# Editing a minibinder against FhaB

Target, the FhaB protein from Enterobacterales: MVGANRSQLQGYTEVAGKAANVIVANPYGITCNGCGFINTPNVTLTTGKPQLDASGNLAALEVTKGDVTVEGKVLDGSRADAVSLIARATKINADIHANDLAITAGANRVAQDGSVTPIAGEGPVPSVAVDTSALGGMYANRIHLVSSDKGVGVNIGNLLANQGDITLNANGTLALGNASASGKLLANARDMQLQGTQQATGDVALNS

Starting binder, 65 residues: MKIKVSKIDGEYRYYSESADIILAFEDGNTLTVIFMNLGKADDFKNVVLPYDPDLDIEEEIEIEL

Computed backbone of the complex, before any changes:
């Protein structure tokens, strides 16, 4: 308990000069409370441990524990092209604004090409893989969410994708509030509880 | 490669002449910042800083690549 320090992002992370992608990694967790990003085309917040290949390139993030929590003030991803949250669990208790928003929850190896392979987790299995409160909505151009831990639920309140698709894949029960996509709304889960209005300009497909 | 790292009141600032990817890894009591270049197999450096949420850090390091 003592000394296991979460990363506390309480303002802007800025890359000066030449733009660069930023990965913030902490297996013990990350709290965003008014975090934002400047000059960072792709941003990843993760509880994955970085795995480097023989050439020193980032090969994968190995996620076994820890959560990414958004609380207090908004996560401002509006200046990044993409924001990716990669953790054993995600807790969303304040709004997220982004262009492309991706959430990958569960014990996974996440490769640099985006492939997601389940691995053994550490510690207790989370009770909810992605959990939004009434205070937390996700507002982006497009939203992609995958939760891989078998039997673990996903509780999502408000989603808006104003230029593209909402794609949701859960390996357990999906409780879904209001979702609106300018493209398609595609959701797959082992079971679904629809607790609001789901609409899209394109197709709506809710499969269980 | 010249790099700069600072952490002040939960705001992080990074500078690199050439990095494409900046990985900030915190594990226990250290912050490891790794600067990487896509397409150059040997181009990254570690900066290891004490992690203390109340401690401001400003670090400027000049590294030859």
């Amino acid at each position: 308990m003592v000394g296991a320090n979460r990363s506390q992002l309480q303002g802007y992370t800025e890359v000066a000069g030449k733009a660069a992608n930023v990965i913030v990694a902490n297996p013990y967790g990350i709290t965003c409370n008014g975090c934002g990003f400047i000059n960072t085309p792709n941003v990843t917040l993760t509880t994955g441990k970085p795995q480097l290949d023989a050439s020193g390139n980032l090969a994968a993030l190995e996620v076994t524990k820890g959560d990414v929590t958004v609380e207090g003030k908004v996560l401002d991803g509006s200046r990044a092209d993409a924001v990716s949250l990669i953790a054993r669990a995600t807790k969303i208790n304040a709004d997220i604004h982004a262009n492309d928003l991706a959430i990958t929850a569960g014990a996974n190896r996440v490769a640099q090409d985006g492939s997601v392979t389940p691995i053994a987790g550490e510690g207790p299995v989370p009770s909810v893989a992605v959990d939004t409160s009434a205070l937390g909505g996700m507002y982006a151009n497009r939203i992609h969410l995958v939760s891989s831990d078998k039997g673990v639920g996903v509780n999502i309140g408000n989603l808006l994708a104003n230029q593209g698709d909402i794609t949701l894949n859960a390996n357990g029960t999906l409780a879904l509030g209001n979702a609106s996509a300018s493209g398609k709304l595609l959701a797959n889960a082992r079971d679904m509880q629809l607790q609001g209005t789901q609409q899209a300009t394109g197709d709506v497909a809710l499969n269980s | 490669m010249k790099i700069k790292v600072s952490k002040i009141d939960g705001e992080y600032r990074y500078y690199s002449e050439s990095a494409d990817i900046i990985l900030a890894f915190e594990d226990g009591n250290t912050l490891t910042v790794i600067f990487m270049n896509l397409g150059k197999a040997d181009d990254f450096k570690n900066v290891v800083l004490p992690y203390d949420p109340d401690l401001d850090i400003e670090e400027e390091i000049e590294i030859e690549l």

The site is built around backbone pairing between strands. The binder's second strand runs along target Tyr12 to Ala16, and its third along target Asn21 to Ala25. Binder side chains cover a nonpolar patch that includes target Ile23, Pro27, Pro50 and Leu58, while binder Asp20 forms a salt bridge with target Lys18.

All structures and binding effects here are predicted, not measured, and may be mistaken. Residues belong to the binder unless marked as the target's.

## 1. Tyr12Leu, Phe25Tyr, Glu26Phe, Ala41Pro

At the start, Tyr12 lies against target Leu9 and Thr13, and Phe25 covers target Ala25, Pro27 and Pro50. Glu26 hydrogen-bonds to target Ser7, and Ala41 grazes target Ser55. The variant ranks higher and becomes the running best, with all four edits kept.

Phe26 trades the Ser7 bond for packing against target Val24, Tyr25 keeps the ring's contacts, and Leu23 reaches target Leu58. Leu12 loses the tyrosine's packing, and Pro41 makes only light contact. Added nonpolar burial may explain the gain, though no edit is isolated here.

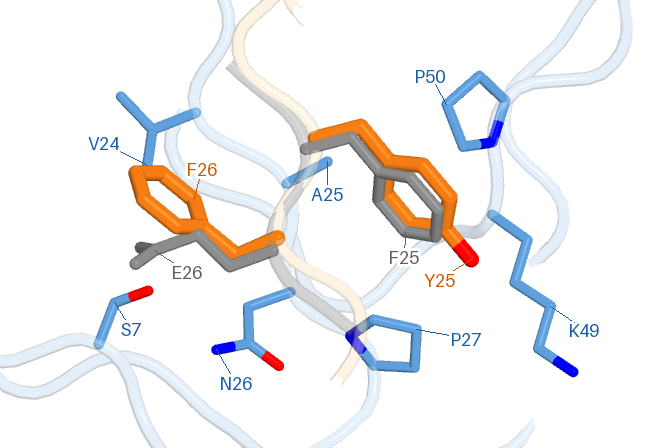
Glu26Phe and Phe25Tyr near target Ser7, Val24, Pro27 and Pro50, with old side chains gray, new ones orange and target residues blue. Here and below, any dashes link polar atoms that lie close in one sampled model; the text follows the consensus of the predictions, so the two can differ.

## 2. Tyr15Trp, Ser16Glu, Tyr25Val, Phe44Asn

Tyr15 rests on target Ala16 and Gly17, Ser16 brushes target Lys18, Tyr25 spans target Ala25, Pro27 and Pro50, and Phe44 meets target Gly56. Together the edits are predicted to weaken binding and are dropped.

Val25 hardly reaches the patch, Trp15 retains only target Ala16, and Asn44 bonds to the backbone of target Gly56. Losing the ring at 25 is one plausible cost.

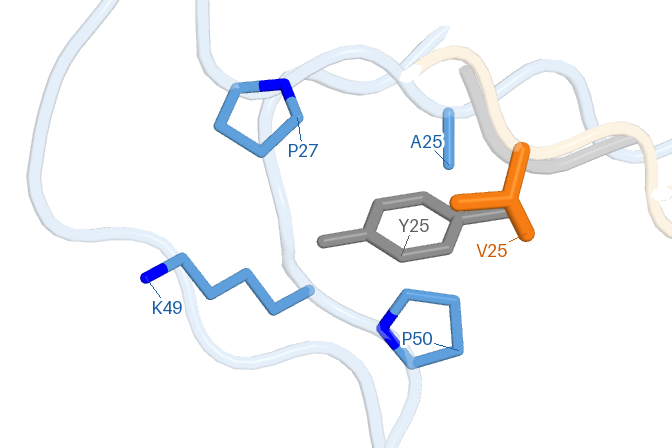
Tyr25Val beside target Ala25, Pro27, Lys49 and Pro50.

## 3. Phe44Asn

This edit alone removes the ring lying against target Gly56. It is predicted to be about neutral, so the running best keeps Phe44. Asn44 hydrogen-bonds to target Asn57, which may offset the lost packing.

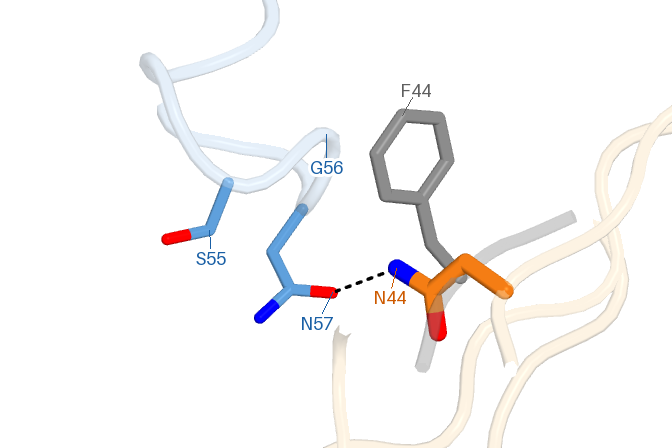
Phe44Asn beside target Ser55, Gly56 and Asn57.

## 4. Arg13Glu, Ala19Met, Phe26Met, Gly28Pro

Arg13 forms a salt bridge with target Glu14, and Phe26 covers target Val24 and Asn26. In the loops, Ala19 skims target Lys18 to Ala20, and Gly28 skims target Asn5 and Tyr28. The variant ranks far lower and is discarded.

It cannot be placed reliably on the target, so its contacts are unknown. Repulsion between Glu13 and target Glu14 could contribute, as could backbone strain from proline.

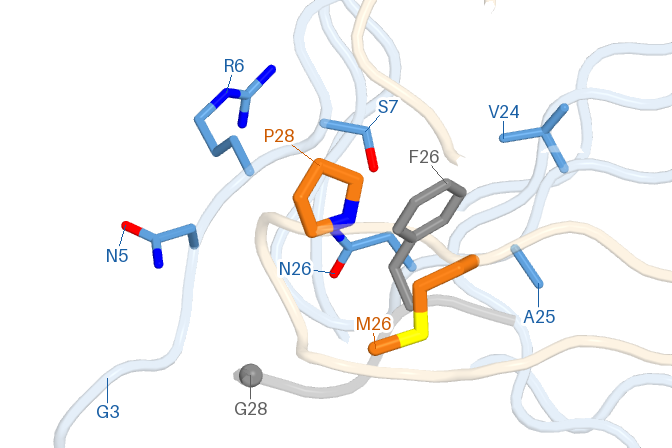
Phe26Met and Gly28Pro, laid onto the earlier design's pose, near target Asn5, Ser7, Val24 and Asn26.

## 5. Glu11Met, Leu12Ile, Ala19Ile, Leu23Val

Glu11 and Ala19 touch the target lightly, Leu12 pairs with the backbone of target Glu14, and Leu23 sits among target Ile23, Pro50 and Leu58. The combination is predicted to be strongly deleterious and is not kept.

The shorter Val23 reaches only target Ile23. Backbone bonds also shift, with Ser18 releasing target Lys18 and Ser16 pairing with target Ala16 and Lys18. Either the thinner packing or this rearrangement might be responsible.

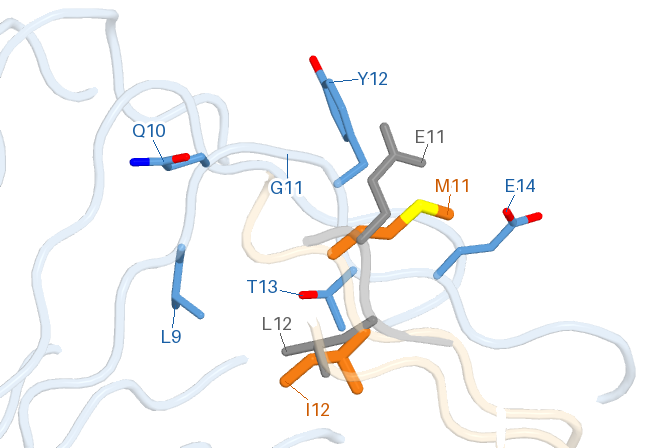
Leu12Ile and Glu11Met along target Leu9 to Glu14.

## 6. Ile21Glu

Ile21, in the third strand, lightly touches target Ala20, Asn21, Ile23 and Gln112. Glutamate ranks lower, so isoleucine stays. Although Glu21 packs against target Asn21 and Ile23, partly burying a charge beside nonpolar residues probably costs more than the contact returns.

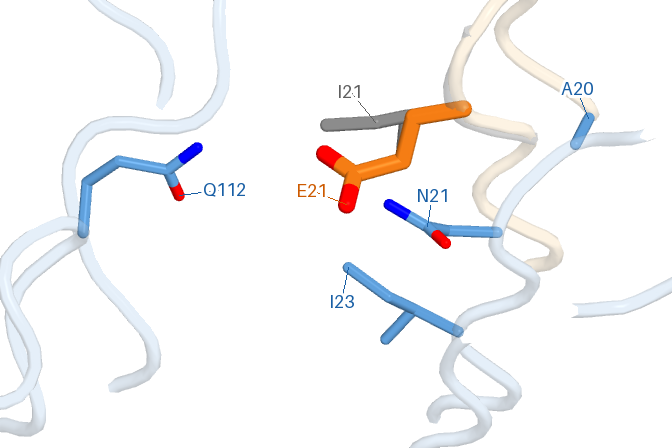
Ile21Glu among target Ala20, Asn21, Ile23 and Gln112.

## 7. Pro41Ala

This reversal changes a loop proline that grazes target Ser55 and Asn57. Predicted binding weakens, and Pro41 is retained. Ala41 settles against target Ser55, while Leu23 loses target Leu58. Proline may help by restricting the loop's shape more than by direct contact.

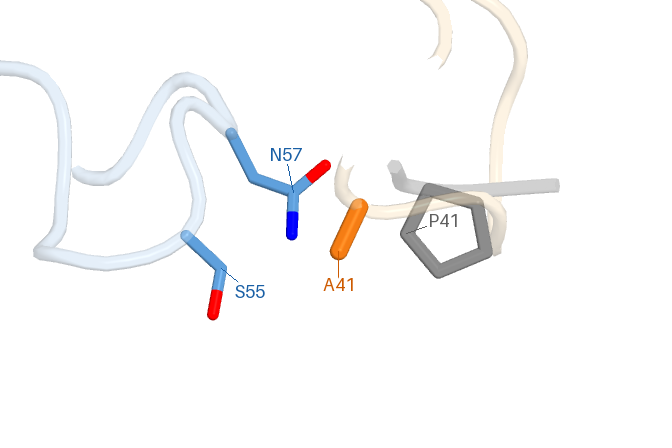
Pro41Ala near target Ser55 and Asn57.

## 8. Leu12Pro

Leu12 contributes a backbone hydrogen bond to target Glu14. The variant ranks about level with the running best, which is unchanged.

Pro12 keeps that bond, perhaps explaining why it is tolerated in a strand. Leu23 loses target Leu58 here too, so that loss alone need not lower a design's rank.

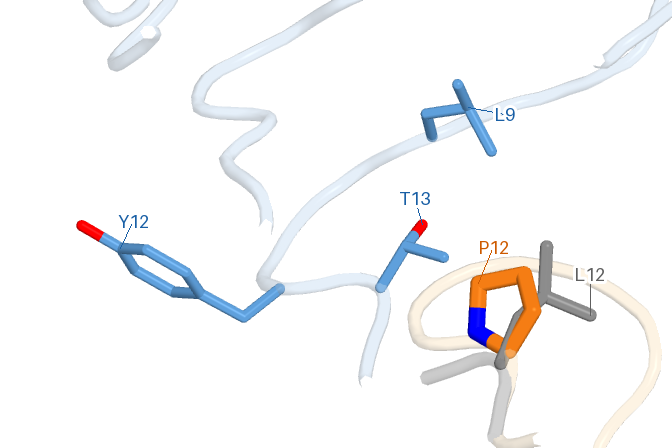
Leu12Pro near target Leu9, Tyr12 and Thr13.

## 9. Tyr25Ile

The Tyr25 ring lies across target Ala25, Pro27 and Pro50. Replacing it with isoleucine is predicted to be deleterious, and the edit is dropped. Ile25 holds only target Pro50, suggesting that a nonpolar side chain also needs breadth to cover this patch.

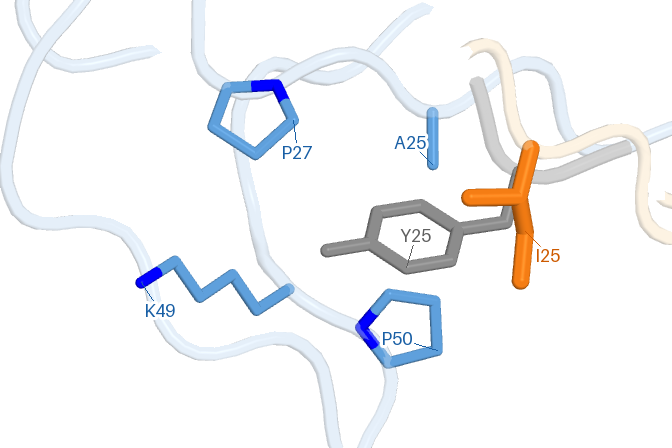
Tyr25Ile facing target Ala25, Pro27, Lys49 and Pro50.

## 10. Glu11Phe

Glu11 opens the second strand, in glancing contact with target Gln10, Gly11 and Tyr12. The variant ranks lower and is set aside. Phe11 gains packing against target Tyr12, so the local contacts do not explain the result.

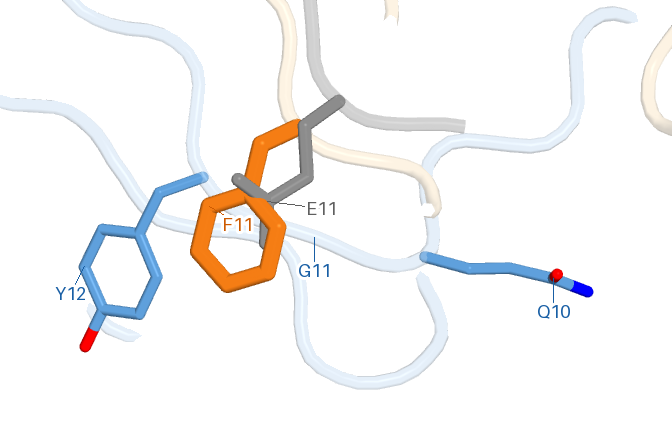
Glu11Phe beside target Gln10, Gly11 and Tyr12.

## 11. Arg13Leu

Arg13 pairs its positive charge with target Glu14. Leucine is predicted to weaken binding, and arginine stays. Leu13 leans on target Ala16, a small nonpolar contact that apparently cannot replace the salt bridge.

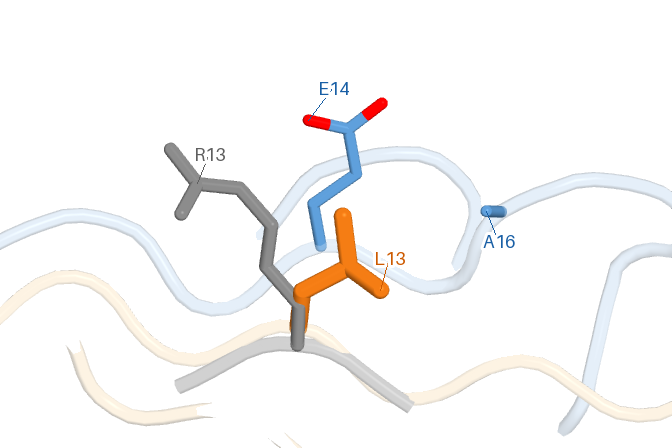
Arg13Leu near target Glu14 and Ala16.

## 12. Tyr25Glu

An acidic side chain replaces the ring covering target Ala25, Pro27 and Pro50. This variant ranks lower and is not carried forward. Glu25 keeps only target Pro50, and its charge is probably a poor match for the nonpolar surface.

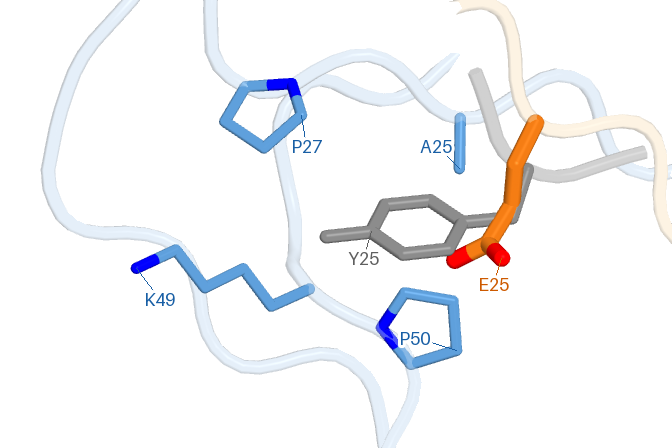
Tyr25Glu with target Ala25, Pro27, Lys49 and Pro50.

## 13. Tyr25Asn

A small, neutral amide takes the place of the same ring over target Ala25, Pro27 and Pro50. The predicted effect is deleterious, so Tyr25 remains. Asn25 also retains only target Pro50. Nonpolar, charged and neutral polar replacements all lose coverage, which points to ring size and shape as the common factor.

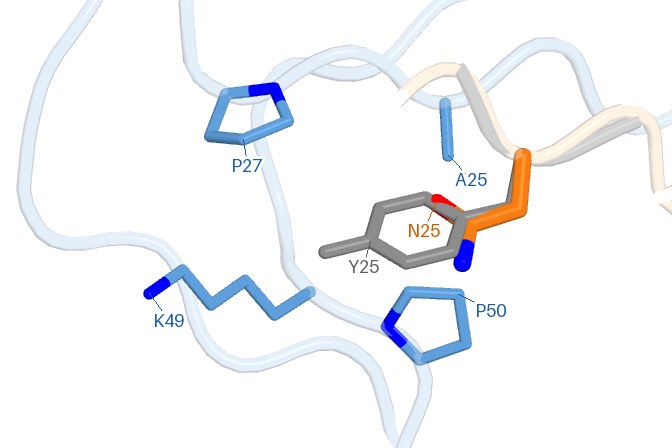
Tyr25Asn near target Ala25, Pro27, Lys49 and Pro50.

## 14. Glu11Met, Tyr15Arg, Ala24Val, Phe26Tyr

Glu11 brushes target Gln10 to Tyr12, and Tyr15 rests on target Ala16 and Gly17. Ala24 pairs with the backbone of target Ile23 and Ala25, while Phe26 covers target Val24 and Asn26. The set ranks lower, leaving the running best in place.

Met11 gains packing on target Tyr12 and Glu14, Arg15 loses target Gly17, and Val24 preserves the strand pairing. Tyr26 exchanges target Val24 for Asn5. That lost nonpolar contact may matter, but the edits cannot be separated.

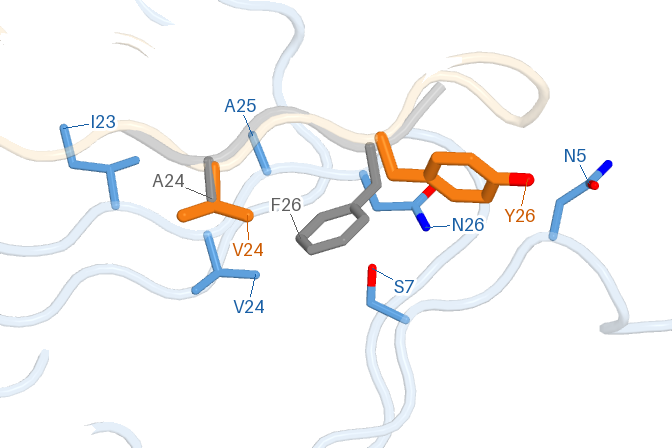
Phe26Tyr and Ala24Val near target Asn5 and Ile23 to Asn26.

## 15. Tyr14Leu

Tyr14, in the second strand, lies against target Thr13 and makes backbone bonds to target Glu14 and Ala16. The edit is predicted to strengthen binding and joins the running best.

Leu14 keeps the backbone bonds and now packs against target Val22. Lys7 and Gly10 gain hydrogen bonds to the backbones of target Gln8 and Gln10, respectively. The smaller aliphatic side chain may fit the valine better and let the neighboring backbone settle closer.

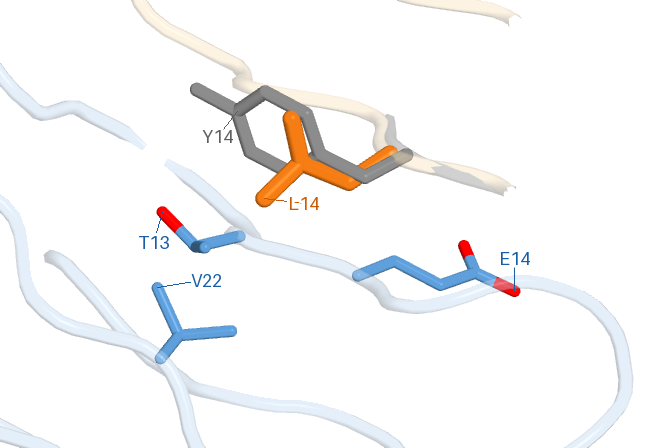
Tyr14Leu among target Thr13, Glu14 and Val22.

## 16. Ile22Trp

Ile22 sits against target Ala20 while pairing with the backbone of target Asn21 and Ile23. Tryptophan ranks far lower and is discarded.

Trp22 maintains the pairing but loses the packing. Elsewhere, Ser18 loses its bond to target Lys18, and Pro41 its bond to target Asn57. The indole is probably too bulky here and disturbs how the binder sits.

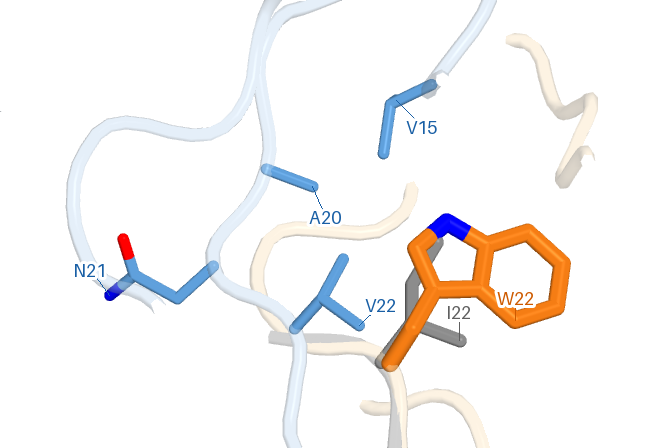
Ile22Trp among target Val15, Ala20, Asn21 and Val22.

## 17. Phe44Asn

In the running best, which now carries Leu14, Phe44 lies against target Ser55 and Gly56. The edit is predicted to be beneficial and is kept.

Asn44 hydrogen-bonds to target Asn57 and to the backbone of target Ser55, so an amide appears to suit this polar loop. Ile21 also gains packing on target Asn21, and Tyr25 on target Lys49. The same edit is about neutral in variant 3, where it lacks the Ser55 bond. Leu14 may shift the pose enough to allow that bond.

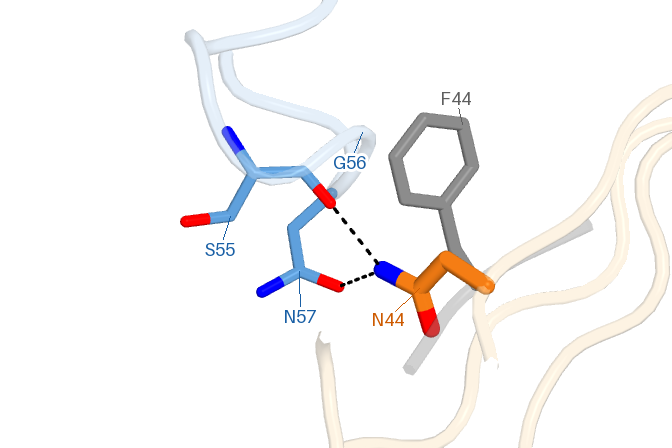
Phe44Asn alongside target Ser55, Gly56 and Asn57.

## 18. Phe26Met, Met36Asn, Asn44Thr, Pro53Ala

Phe26 covers target Val24 and Asn26, and Met36, in the fourth strand, contacts target Asn57 and Leu58. Asn44 bonds to target Ser55 and Asn57, while Pro53 rests on target Asn5. These edits are predicted to weaken binding greatly, and none is kept.

Met26 exchanges target Val24 for Ser7, and Asn36 trades its packing for a hydrogen bond to target Asn57. Thr44 loses the loop bonds, Ala53 has no stable contact, and Ile21 and Leu23 lose packing too. The drop probably reflects several losses combined.

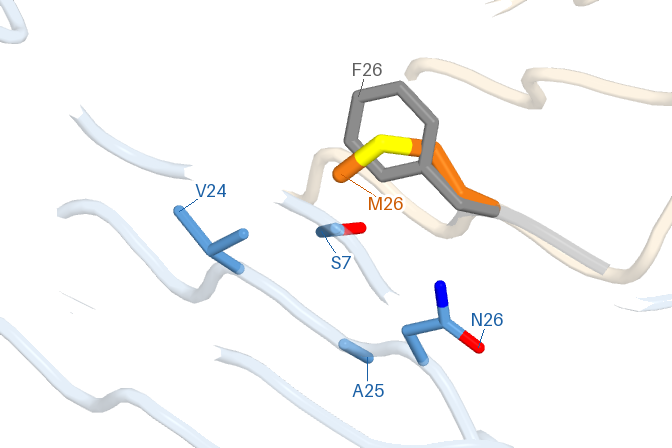
Phe26Met near target Ser7, Val24, Ala25 and Asn26.

## The final design and what the target favors

The overall best is variant 17: MKIKVSKIDGELRLYSESADIILAYFDGNTLTVIFMNLGKPDDNKNVVLPYDPDLDIEEEIEIEL

It carries Tyr12Leu, Tyr14Leu, Phe25Tyr, Glu26Phe, Ala41Pro and Phe44Asn. It ranks far higher than the start, and its interface is predicted with confidence.

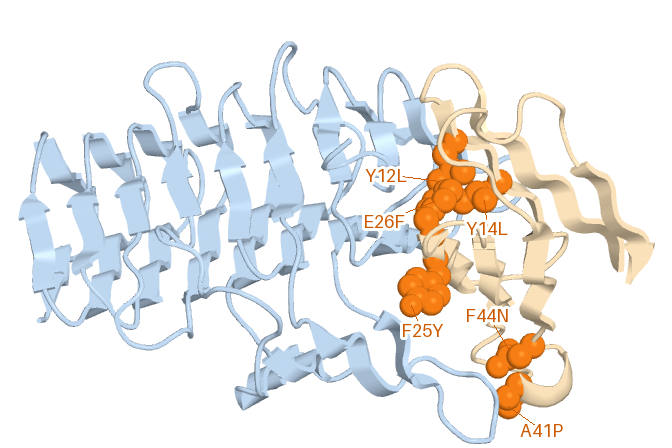
The final complex, with the target pale blue, the binder pale orange and side chains that differ from the start as orange spheres.

The predictions favor a binder whose second and third strands pair with the target backbone, with side chains sized to their neighbors. Leucine is preferred to tyrosine at 14, and isoleucine strongly to tryptophan at 22. Position 25 favors an aromatic ring across target Ala25, Pro27 and Pro50. Leu23, Phe26 and Met36 supply further nonpolar packing, although their replacements appear only in combined edits.

Around this core, the predictions favor Arg13 opposite target Glu14, proline at loop position 41 and, alongside Leu14, asparagine at 44. Asp20 keeps its salt bridge to target Lys18 but is untested. The predictions argue against an acid at 21, great bulk at 22, smaller non-aromatic residues at 25 and phenylalanine at 11.